The target was a putative ATP-dependent zinc protease domain-containing protein from Desulfuromonadia: MKKNKNSLLVDVGWCEWVSFPALKIPAIEAEIINEARQSILYIFDYSTFKEGEDLMISFGVHPIQKTDEVEVYSVVPVTTRRLLNIPDGGREWCYVIETEMRIGSMKKNIELTLVKHDSTLFRLQLAPKTIKSLVRLNPQKSYLTGQILNNYIPSIACNEV

The starting design was a minibinder of 82 residues: GMTEEERDEAKAEIKSIFQELARNEGRGLEKELRRLRRIAKKHPEIKELVELTMVYLRAMADMAARERRRRRRRRRRRRRRR

This is the structural model for those sequences.
């Protein structure tokens, strides 16, 4: 038996647990949205500052759905800015970062657009282009990857059909 | 189920747990985990939320410990240069 490829696709449903080690987020629920053009991390607060020539962003996330008692702050370099339509119907310039995402046994550096808005059910929304090289999507299932996270499966994700 | 007063008390206790761990730079993790376990025992209906919260508390402590080790290495390098 021989393997000539190092490509392993992960089976995922329309929502999954993922992690961002560099953002100090060991577990966050992601919704995979076919229509999305950008992967979005919803944040509740941010500020920017210069460190040498690098523009840095400090931002806060509520990574557990339906609660704001857990706050995670991260500081990372800004990659760029992007003008996006936001949930409130306006448009805003949003900062973009690059960070490692882990899903199942796979990892990939991805772009995340940071959008200040704290009322969304899923704080992380993944666009198909962000994940297509890592995953085989089954839109009729959910939570196919997370063994440790299955103890925390939110019944709400199942009720959002 | 939990009364609104009980819910507010649990929220305040969880916030205090994270503040204490931050103040101690990640030290005393087991004490704070015991506080979380007591909340889950007292209020079984939020046990799953508390268990996820413990994952975050452990991650916070681990990151703080790594930062303390990084600071010590930088101080030793500066002393050797002098």
């Amino acid at each position: 038996m021989k393997k000539n490829k190092n490509s392993l696709l992960v089976d995922v449903g329309w929502c999954e647990w993922v992690s961002f080690p560099a953002l100090k987020i060991p577990a966050i629920e992601a919704e995979i949205i076919n229509e999305a053009r950008q992967s979005i991390l919803y944040i509740f607060d941010y500020s920017t500052f210069k460190e040498g020539e690098d523009l840095m962003i400090s931002f806060g996330v509520h990574p557990i759905q339906k609660t704001d008692e857990v706050e995670v702050y991260s500081v990372v370099p800004v990659t760029t800015r992007r003008l996006l339509n936001i949930p409130d119907g306006g448009r805003e310039w949003c900062y973009v970062i690059e960070t490692e995402m882990r899903i199942g046994s796979m990892k990939k550096n991805i772009e995340l657009t940071l959008v200040k808005h704290d009322s969304t059910l899923f704080r992380l929304q993944l666009a198909p282009k962000t994940i297509k090289s890592l995953v085989r999507l089954n839109p009729q299932k959910s939570y196919l990857t997370g063994q440790i996270l299955n103890n925390y499966i939110p019944s709400i994700a199942c009720n959002e059909v | 189920g939990m009364t609104e007063e009980e819910r507010d008390e649990a929220k305040a206790e969880i916030k205090s747990i994270f503040q204490e761990l931050a103040r101690n730079e990640g030290r005393g993790l087991e004490k704070e985990l015991r506080r979380l376990r007591r909340i889950a025992k007292k209020h079984p209906e939020i046990k799953e939320l508390v268990e996820l919260t413990m994952v975050y508390l452990r991650a916070m402590a681990d990151m703080a410990a790594r930062e303390r080790r990084r600071r010590r290495r930088r101080r030793r390098r500066r002393r050797r240069r002098r």

The site consisted mostly of target loops, met by helices 1 and 3 of the binder. On helix 1, Lys11 lay against the target's Glu69 and Phe18 against its Val70. On helix 3, Leu49 and Leu52 touched the target's Ile64, Val55 and Ala59 its Pro26, and Met63 its Lys24. Binder Tyr56 sat among several target residues and hydrogen-bonded to the backbone of Ala27. All structures and binding effects described here were computed, and none was measured.

Each variant was compared with the parent sequence, meaning the best design up to that point. With Glu67→Met, predicted affinity improved greatly over the starting design. On binder helix 3, the glutamate had made no lasting contact, whereas methionine rested against the target's Pro21, a ring suited to a nonpolar partner. The binder also shifted, giving up a few helix 3 contacts while its Lys11 gained a salt bridge to target Asp68, and its Ile14 and Lys15 reached target Glu69 and Glu71. The benefit may have come partly from this reseating. Met67 was carried forward.

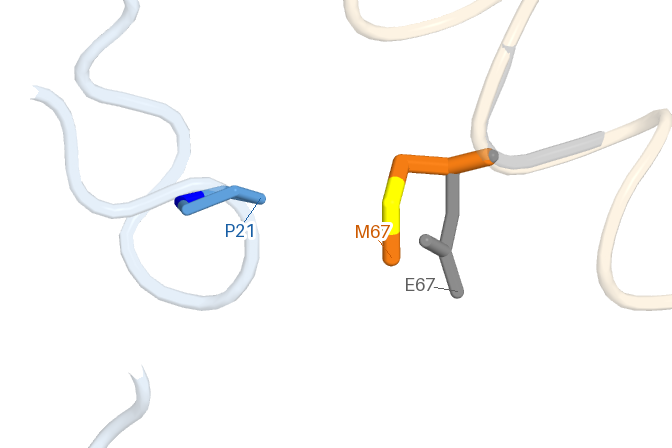
Glu67→Met beside target Pro21, with the old binder laid onto the new pose, the old side chain gray, the new one orange and the target blue. Dashes in these pictures mark polar contacts in a single prediction; the text counts only contacts that most of the models share.

For Ala59→Arg, the computed result was a large loss of binding relative to the parent sequence. The small helix 3 alanine had fitted against the target's Pro26 and Tyr152. With arginine, the binder adopted a different pose, in which the new side chain formed a salt bridge to target Glu29 and a hydrogen bond to Gln65 but approached the positive Lys66. A long, charged residue probably could not be accommodated in the original nonpolar spot.

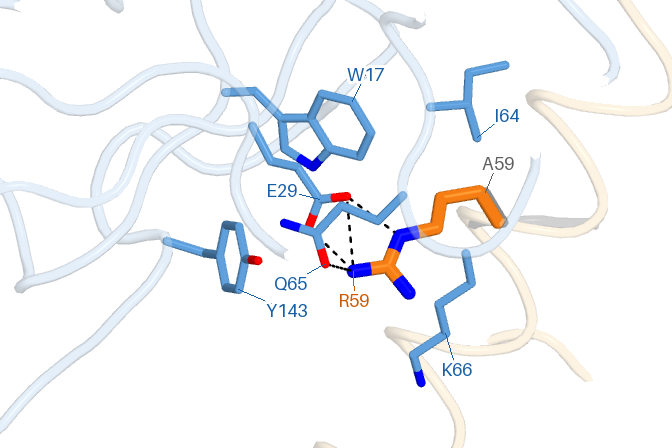
Ala59→Arg with target Trp17, Glu29, Ile64, Gln65 and Lys66, the old binder laid onto the new pose.

Given Leu49→Phe, modelled binding dropped. Both side chains lay against the target's Thr67 and Glu69 from helix 3, so the contacts did not explain the difference. The rigid ring may have been an awkward fit beside these polar residues. Leucine stayed.

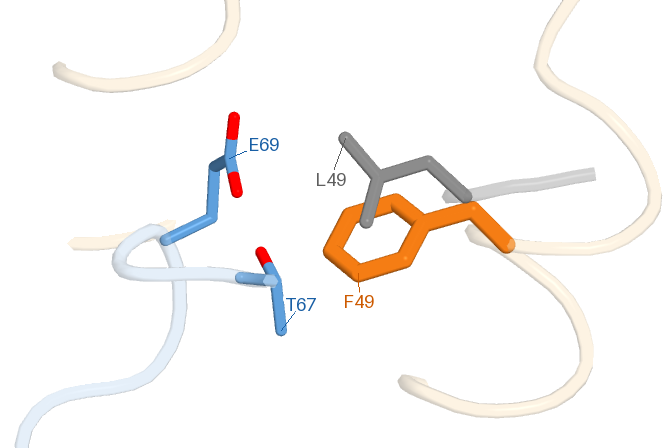
Leu49→Phe beside target Thr67 and Glu69.

The Ile14→Val + Lys15→Phe + Arg70→Lys variant looked like a long step backward in predicted binding. In the parent sequence, Ile14 had touched target Glu69, Lys15 had formed a salt bridge with target Glu71, and Arg70 had sat near the like-charged target Arg102. The variant could not be placed reliably on the target. Removing the salt bridge was a plausible cause, but the three effects could not be separated, and none of the replacements was kept.

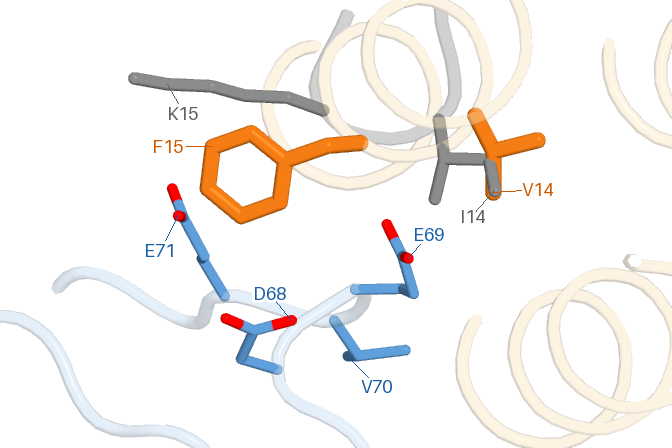
Lys15→Phe and Ile14→Val near target Asp68, Glu69, Val70 and Glu71, the variant laid onto the earlier pose.

Lys15→Tyr alone was a severe loss for predicted binding. Tyrosine could not supply the positive charge that had paired helix 1 with the target's Glu71, and again no dependable pose emerged. This supported the inference that the charge pair helped position the binder.

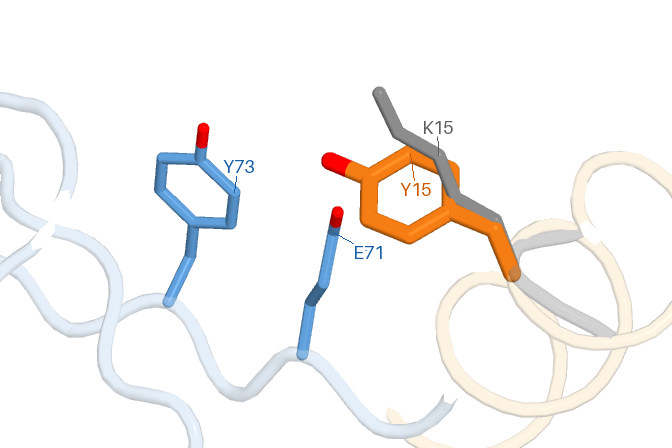
Lys15→Tyr near target Glu71 and Tyr73, the variant laid onto the earlier pose.

With Ala59→Leu, computed affinity improved over the parent sequence. Leucine kept alanine's contact with target Pro26 and reached Leu149 in place of Tyr152, although binder Met67 came away from target Pro21. Unlike arginine, leucine added bulk without charge, which probably suited this hydrophobic patch. The variant became the parent sequence.

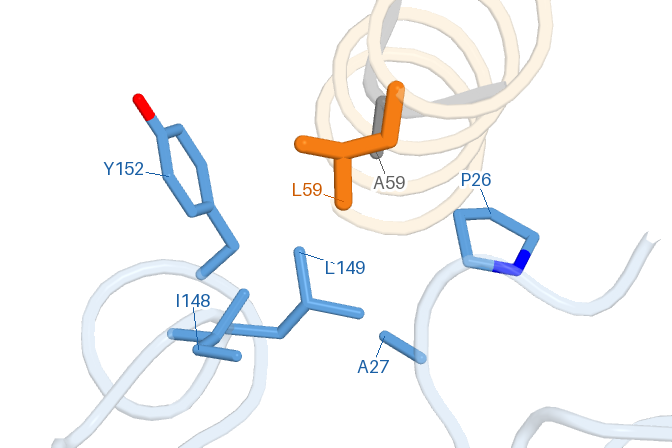
Ala59→Leu among target Pro26, Ala27, Ile148, Leu149 and Tyr152.

For Met63→Leu, the result was a predicted gain in binding. Both residues reached from helix 3 to the target's Pro21, Lys24, Ile25 and Pro26, so no new partner accounted for it. Leucine, being less flexible, may have given up less freedom on settling into the same place. Leu63 was retained.

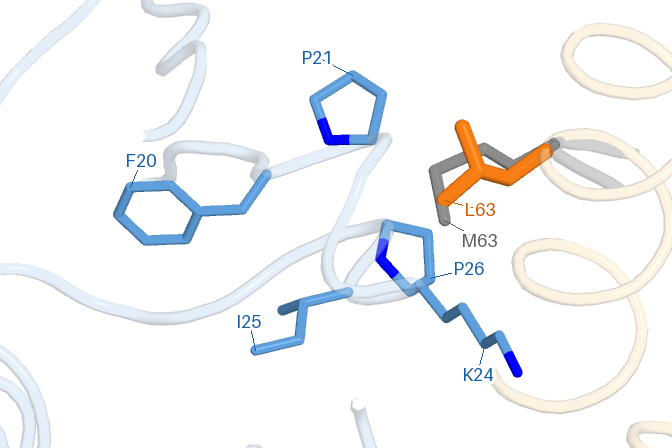
Met63→Leu among target Phe20, Pro21, Lys24, Ile25 and Pro26.

Given Phe18→Val + Gln19→Lys + Thr53→Ile, expected binding rose. On helix 1, valine preserved phenylalanine's contact with target Val70, and lysine just grazed target Glu71, where glutamine had had no regular partner. On helix 3, threonine had only brushed target Val70, whereas isoleucine settled against both it and Glu69. Elsewhere, binder Lys15 gained contact with target Glu69, and binder Met60 left target Val72. Better nonpolar packing around Val70 was a reasonable explanation, but no single replacement could be credited. All three entered the parent sequence.

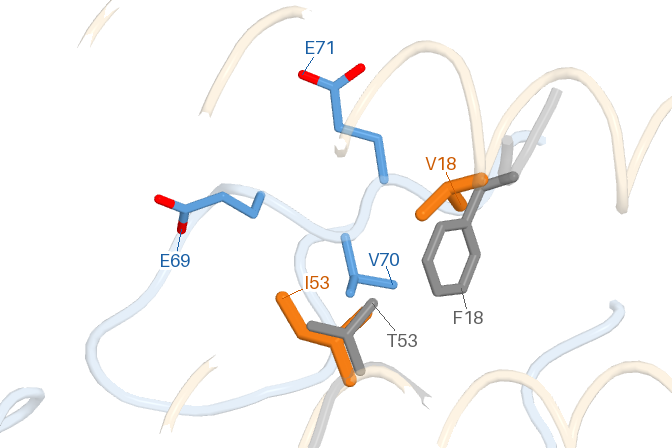
Phe18→Val and Thr53→Ile beside target Glu69, Val70 and Glu71.

The Tyr56→Pro variant looked like a major setback for modelled binding. Tyrosine had spanned the target's Pro26, Ala27, Pro63, Ile64, Val70 and Leu149 while hydrogen-bonding to the Ala27 backbone. With proline, no trustworthy arrangement of the complex was found. Proline removed the aromatic ring and its hydroxyl and, lacking a backbone amide hydrogen, probably disturbed helix 3 as well.

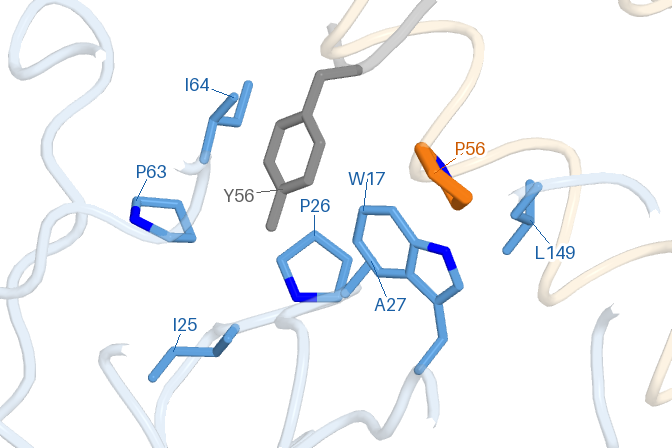
Tyr56→Pro among target Pro26, Ala27, Pro63, Ile64 and Leu149.

Lys15→Tyr + Val18→Arg + Tyr56→Trp was a large loss for computed binding. In a shifted pose, tryptophan kept most of tyrosine's partners and the hydrogen bond to target Ala27, while arginine stayed on target Val70 and added a hydrogen bond to the Glu71 backbone. However, the salt bridges from binder positions 11 and 15 to target Asp68 and Glu71 both disappeared. Since Lys15→Tyr had already done badly alone, the result could not be taken as a verdict on either of the other replacements.

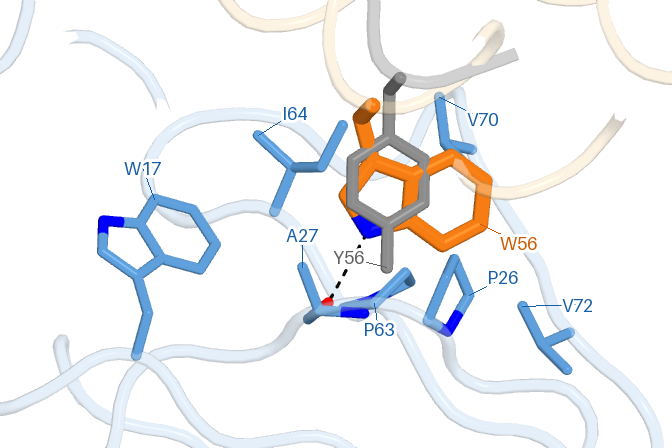
Tyr56→Trp among target Pro26, Ala27, Pro63, Ile64, Val70 and Val72.

With Glu48→Leu + Leu59→Ile + Leu63→Lys, predicted affinity fell far below that of the parent sequence. Binder Glu48 had made no persistent contact, but both leucines had covered target Pro26, with Leu63 also meeting Pro21, Lys24 and Ile25. The variant had no reliable pose. A new positive charge near target Lys24 and a changed shape at binder position 59 could each have contributed.

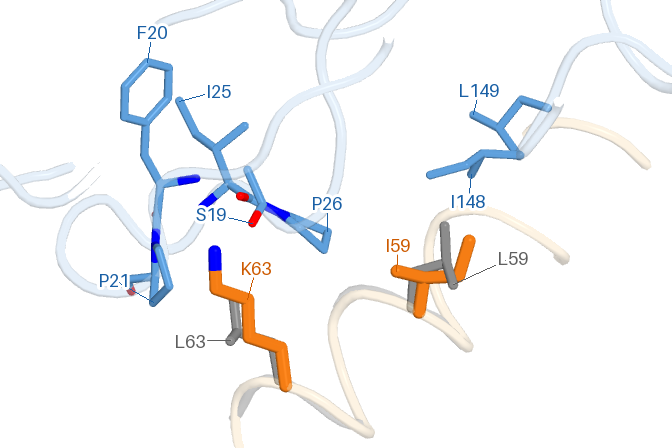
Leu63→Lys and Leu59→Ile near target Pro21, Ile25, Pro26 and Leu149, the variant laid onto the earlier pose.

For Leu52→Ile, modelled binding was roughly at parity with the parent sequence. This helix 3 position kept the target's Ile64 and Tyr152 as partners and lost Leu149, suggesting some freedom in the shape of its hydrophobic side chain. With no clear gain, leucine remained.

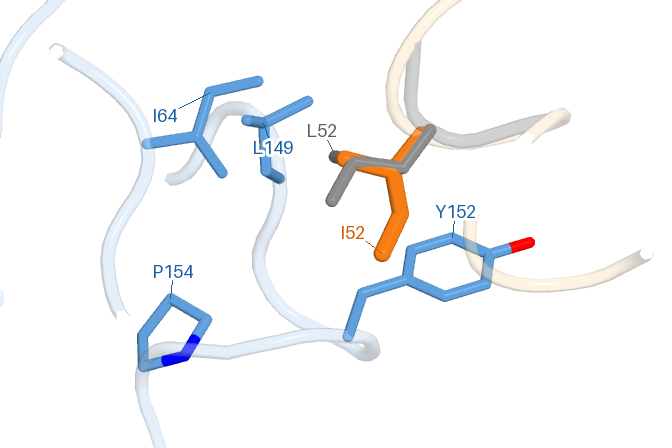
Leu52→Ile among target Ile64, Leu149, Tyr152 and Pro154.

Given Leu59→Ile alone, expected binding dropped sharply. Both isomers touched the target's Pro26, so the contacts offered no explanation. Isoleucine's branch at the beta carbon, next to the backbone, may have crowded the interface or suited the helix less well. This replacement could by itself have accounted for the loss in the earlier combination that contained it.

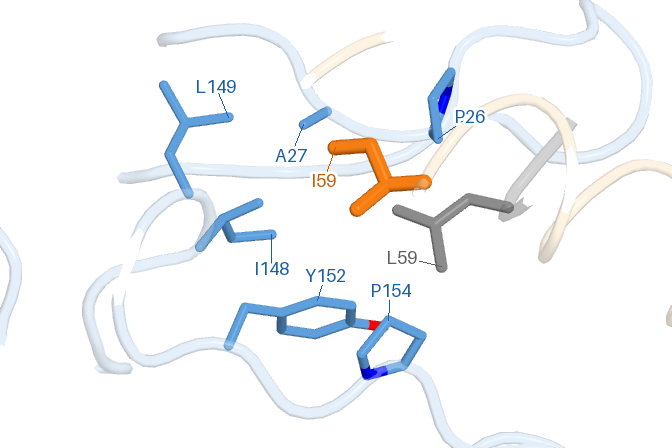
Leu59→Ile among target Pro26, Ala27, Ile148, Leu149 and Tyr152.

The Lys11→Tyr variant looked like a step backward in computed binding. Tyrosine still leaned from helix 1 onto the target's Glu69 but could not reproduce lysine's salt bridge with Asp68. As at binder position 15, an aromatic ring appeared to be a poor substitute for positive charge beside this acidic loop.

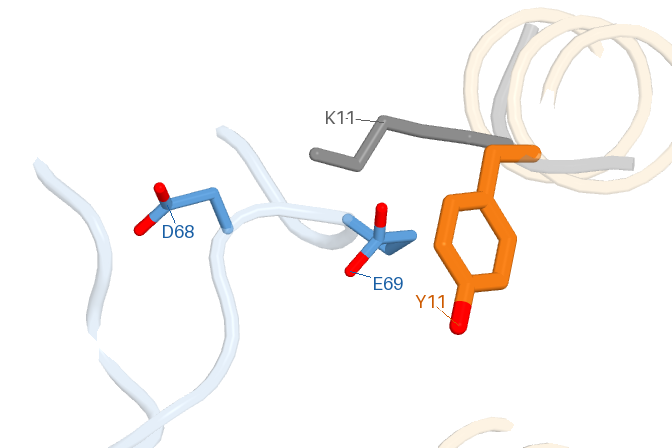
Lys11→Tyr beside target Asp68 and Glu69.

Ile53→Asp was a heavy loss for predicted binding. Isoleucine had rested on the target's Glu69 and Val70. With aspartate, the binder took a different pose, and the new residue hydrogen-bonded to target Tyr152 and Ser155. A carboxylate was probably unwelcome beside an acidic and a nonpolar side chain, and the hydrogen bonds formed elsewhere did not appear to compensate.

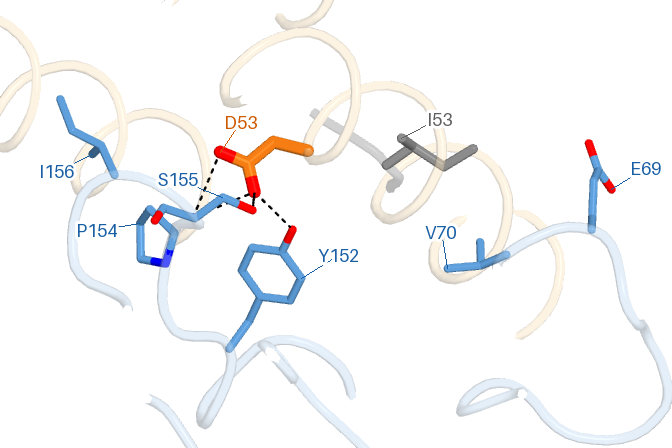
Ile53→Asp with target Glu69, Val70, Tyr152, Pro154 and Ser155.

With Leu52→Met, computed affinity held at about the level of the parent sequence. Methionine kept leucine's contacts with target Ile64, Leu149 and Tyr152 and extended to Ile153, while binder Tyr56 lost touch with target Leu149. The longer reach brought no evident advantage, and the parent sequence was unchanged.

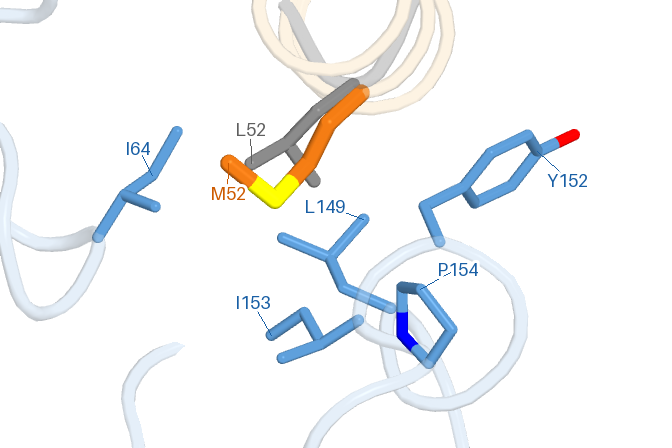
Leu52→Met among target Ile64, Leu149, Tyr152, Ile153 and Pro154.

For Leu59→Val, the result was a large predicted loss of binding. Valine still met the target's Pro26, but the binder shifted, and its Lys15, Leu52 and Tyr56 lost their packing against target Glu71, Tyr152 and Leu149, respectively. Valine shared isoleucine's beta branch, which alanine and leucine lacked, strengthening the inference that this position disfavored bulk close to the backbone.

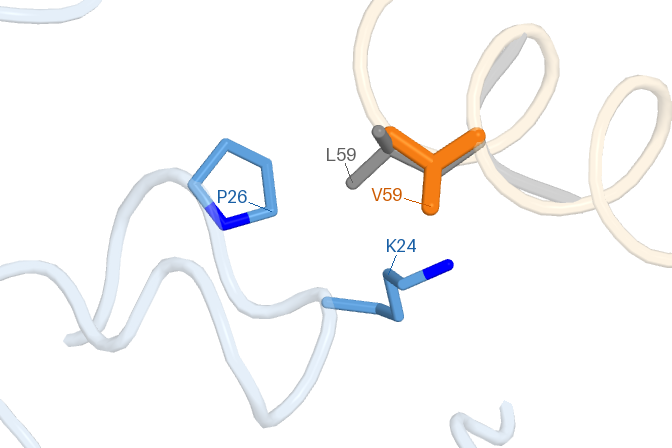
Leu59→Val near target Lys24 and Pro26, the old binder laid onto the new pose.

The best design overall carried Phe18→Val + Gln19→Lys + Thr53→Ile + Ala59→Leu + Met63→Leu + Glu67→Met. It was predicted to bind far better than the starting design, and its interface was modelled with confidence.

Its sequence was: GMTEEERDEAKAEIKSIVKELARNEGRGLEKELRRLRRIAKKHPEIKELVELIMVYLRLMADLAARMRRRRRRRRRRRRRRR

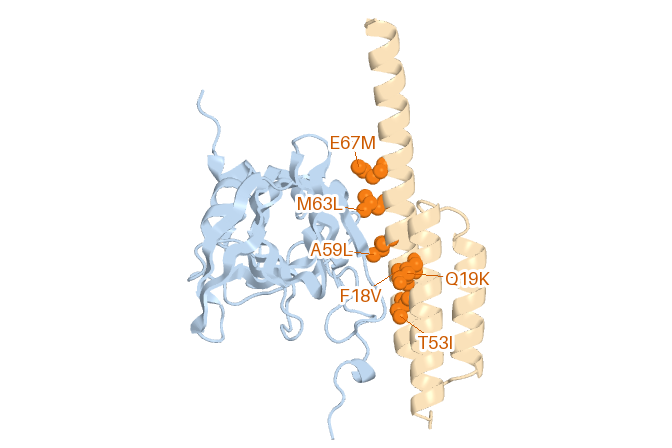
The final complex, with the target pale blue, the binder pale orange and the side chains that differ from the start as orange spheres.

Taken together, the predictions favored a binder with a largely nonpolar face on helix 3. At its center, Tyr56 spanned the target loops and hydrogen-bonded to the Ala27 backbone. Leucine was the best residue tried at binder positions 59 and 63, over target Pro26, and methionine was preferred to glutamate at position 67, which touched target Pro21 in the final complex. Binder position 53 did best with isoleucine against target Glu69 and Val70, with binder Val18 alongside, while position 52 accepted leucine, isoleucine or methionine about equally. On helix 1, the predictions favored lysines at positions 11 and 15, paired with the target's Asp68 and Glu71.

They disfavored aromatic residues in place of those lysines, phenylalanine at binder position 49, negative charge at 53, proline at 56, and arginine or a beta-branched residue at 59. In these models, the target wanted positive charge facing its acidic loop and hydrophobic side chains of a suitable shape over the surface around Pro26.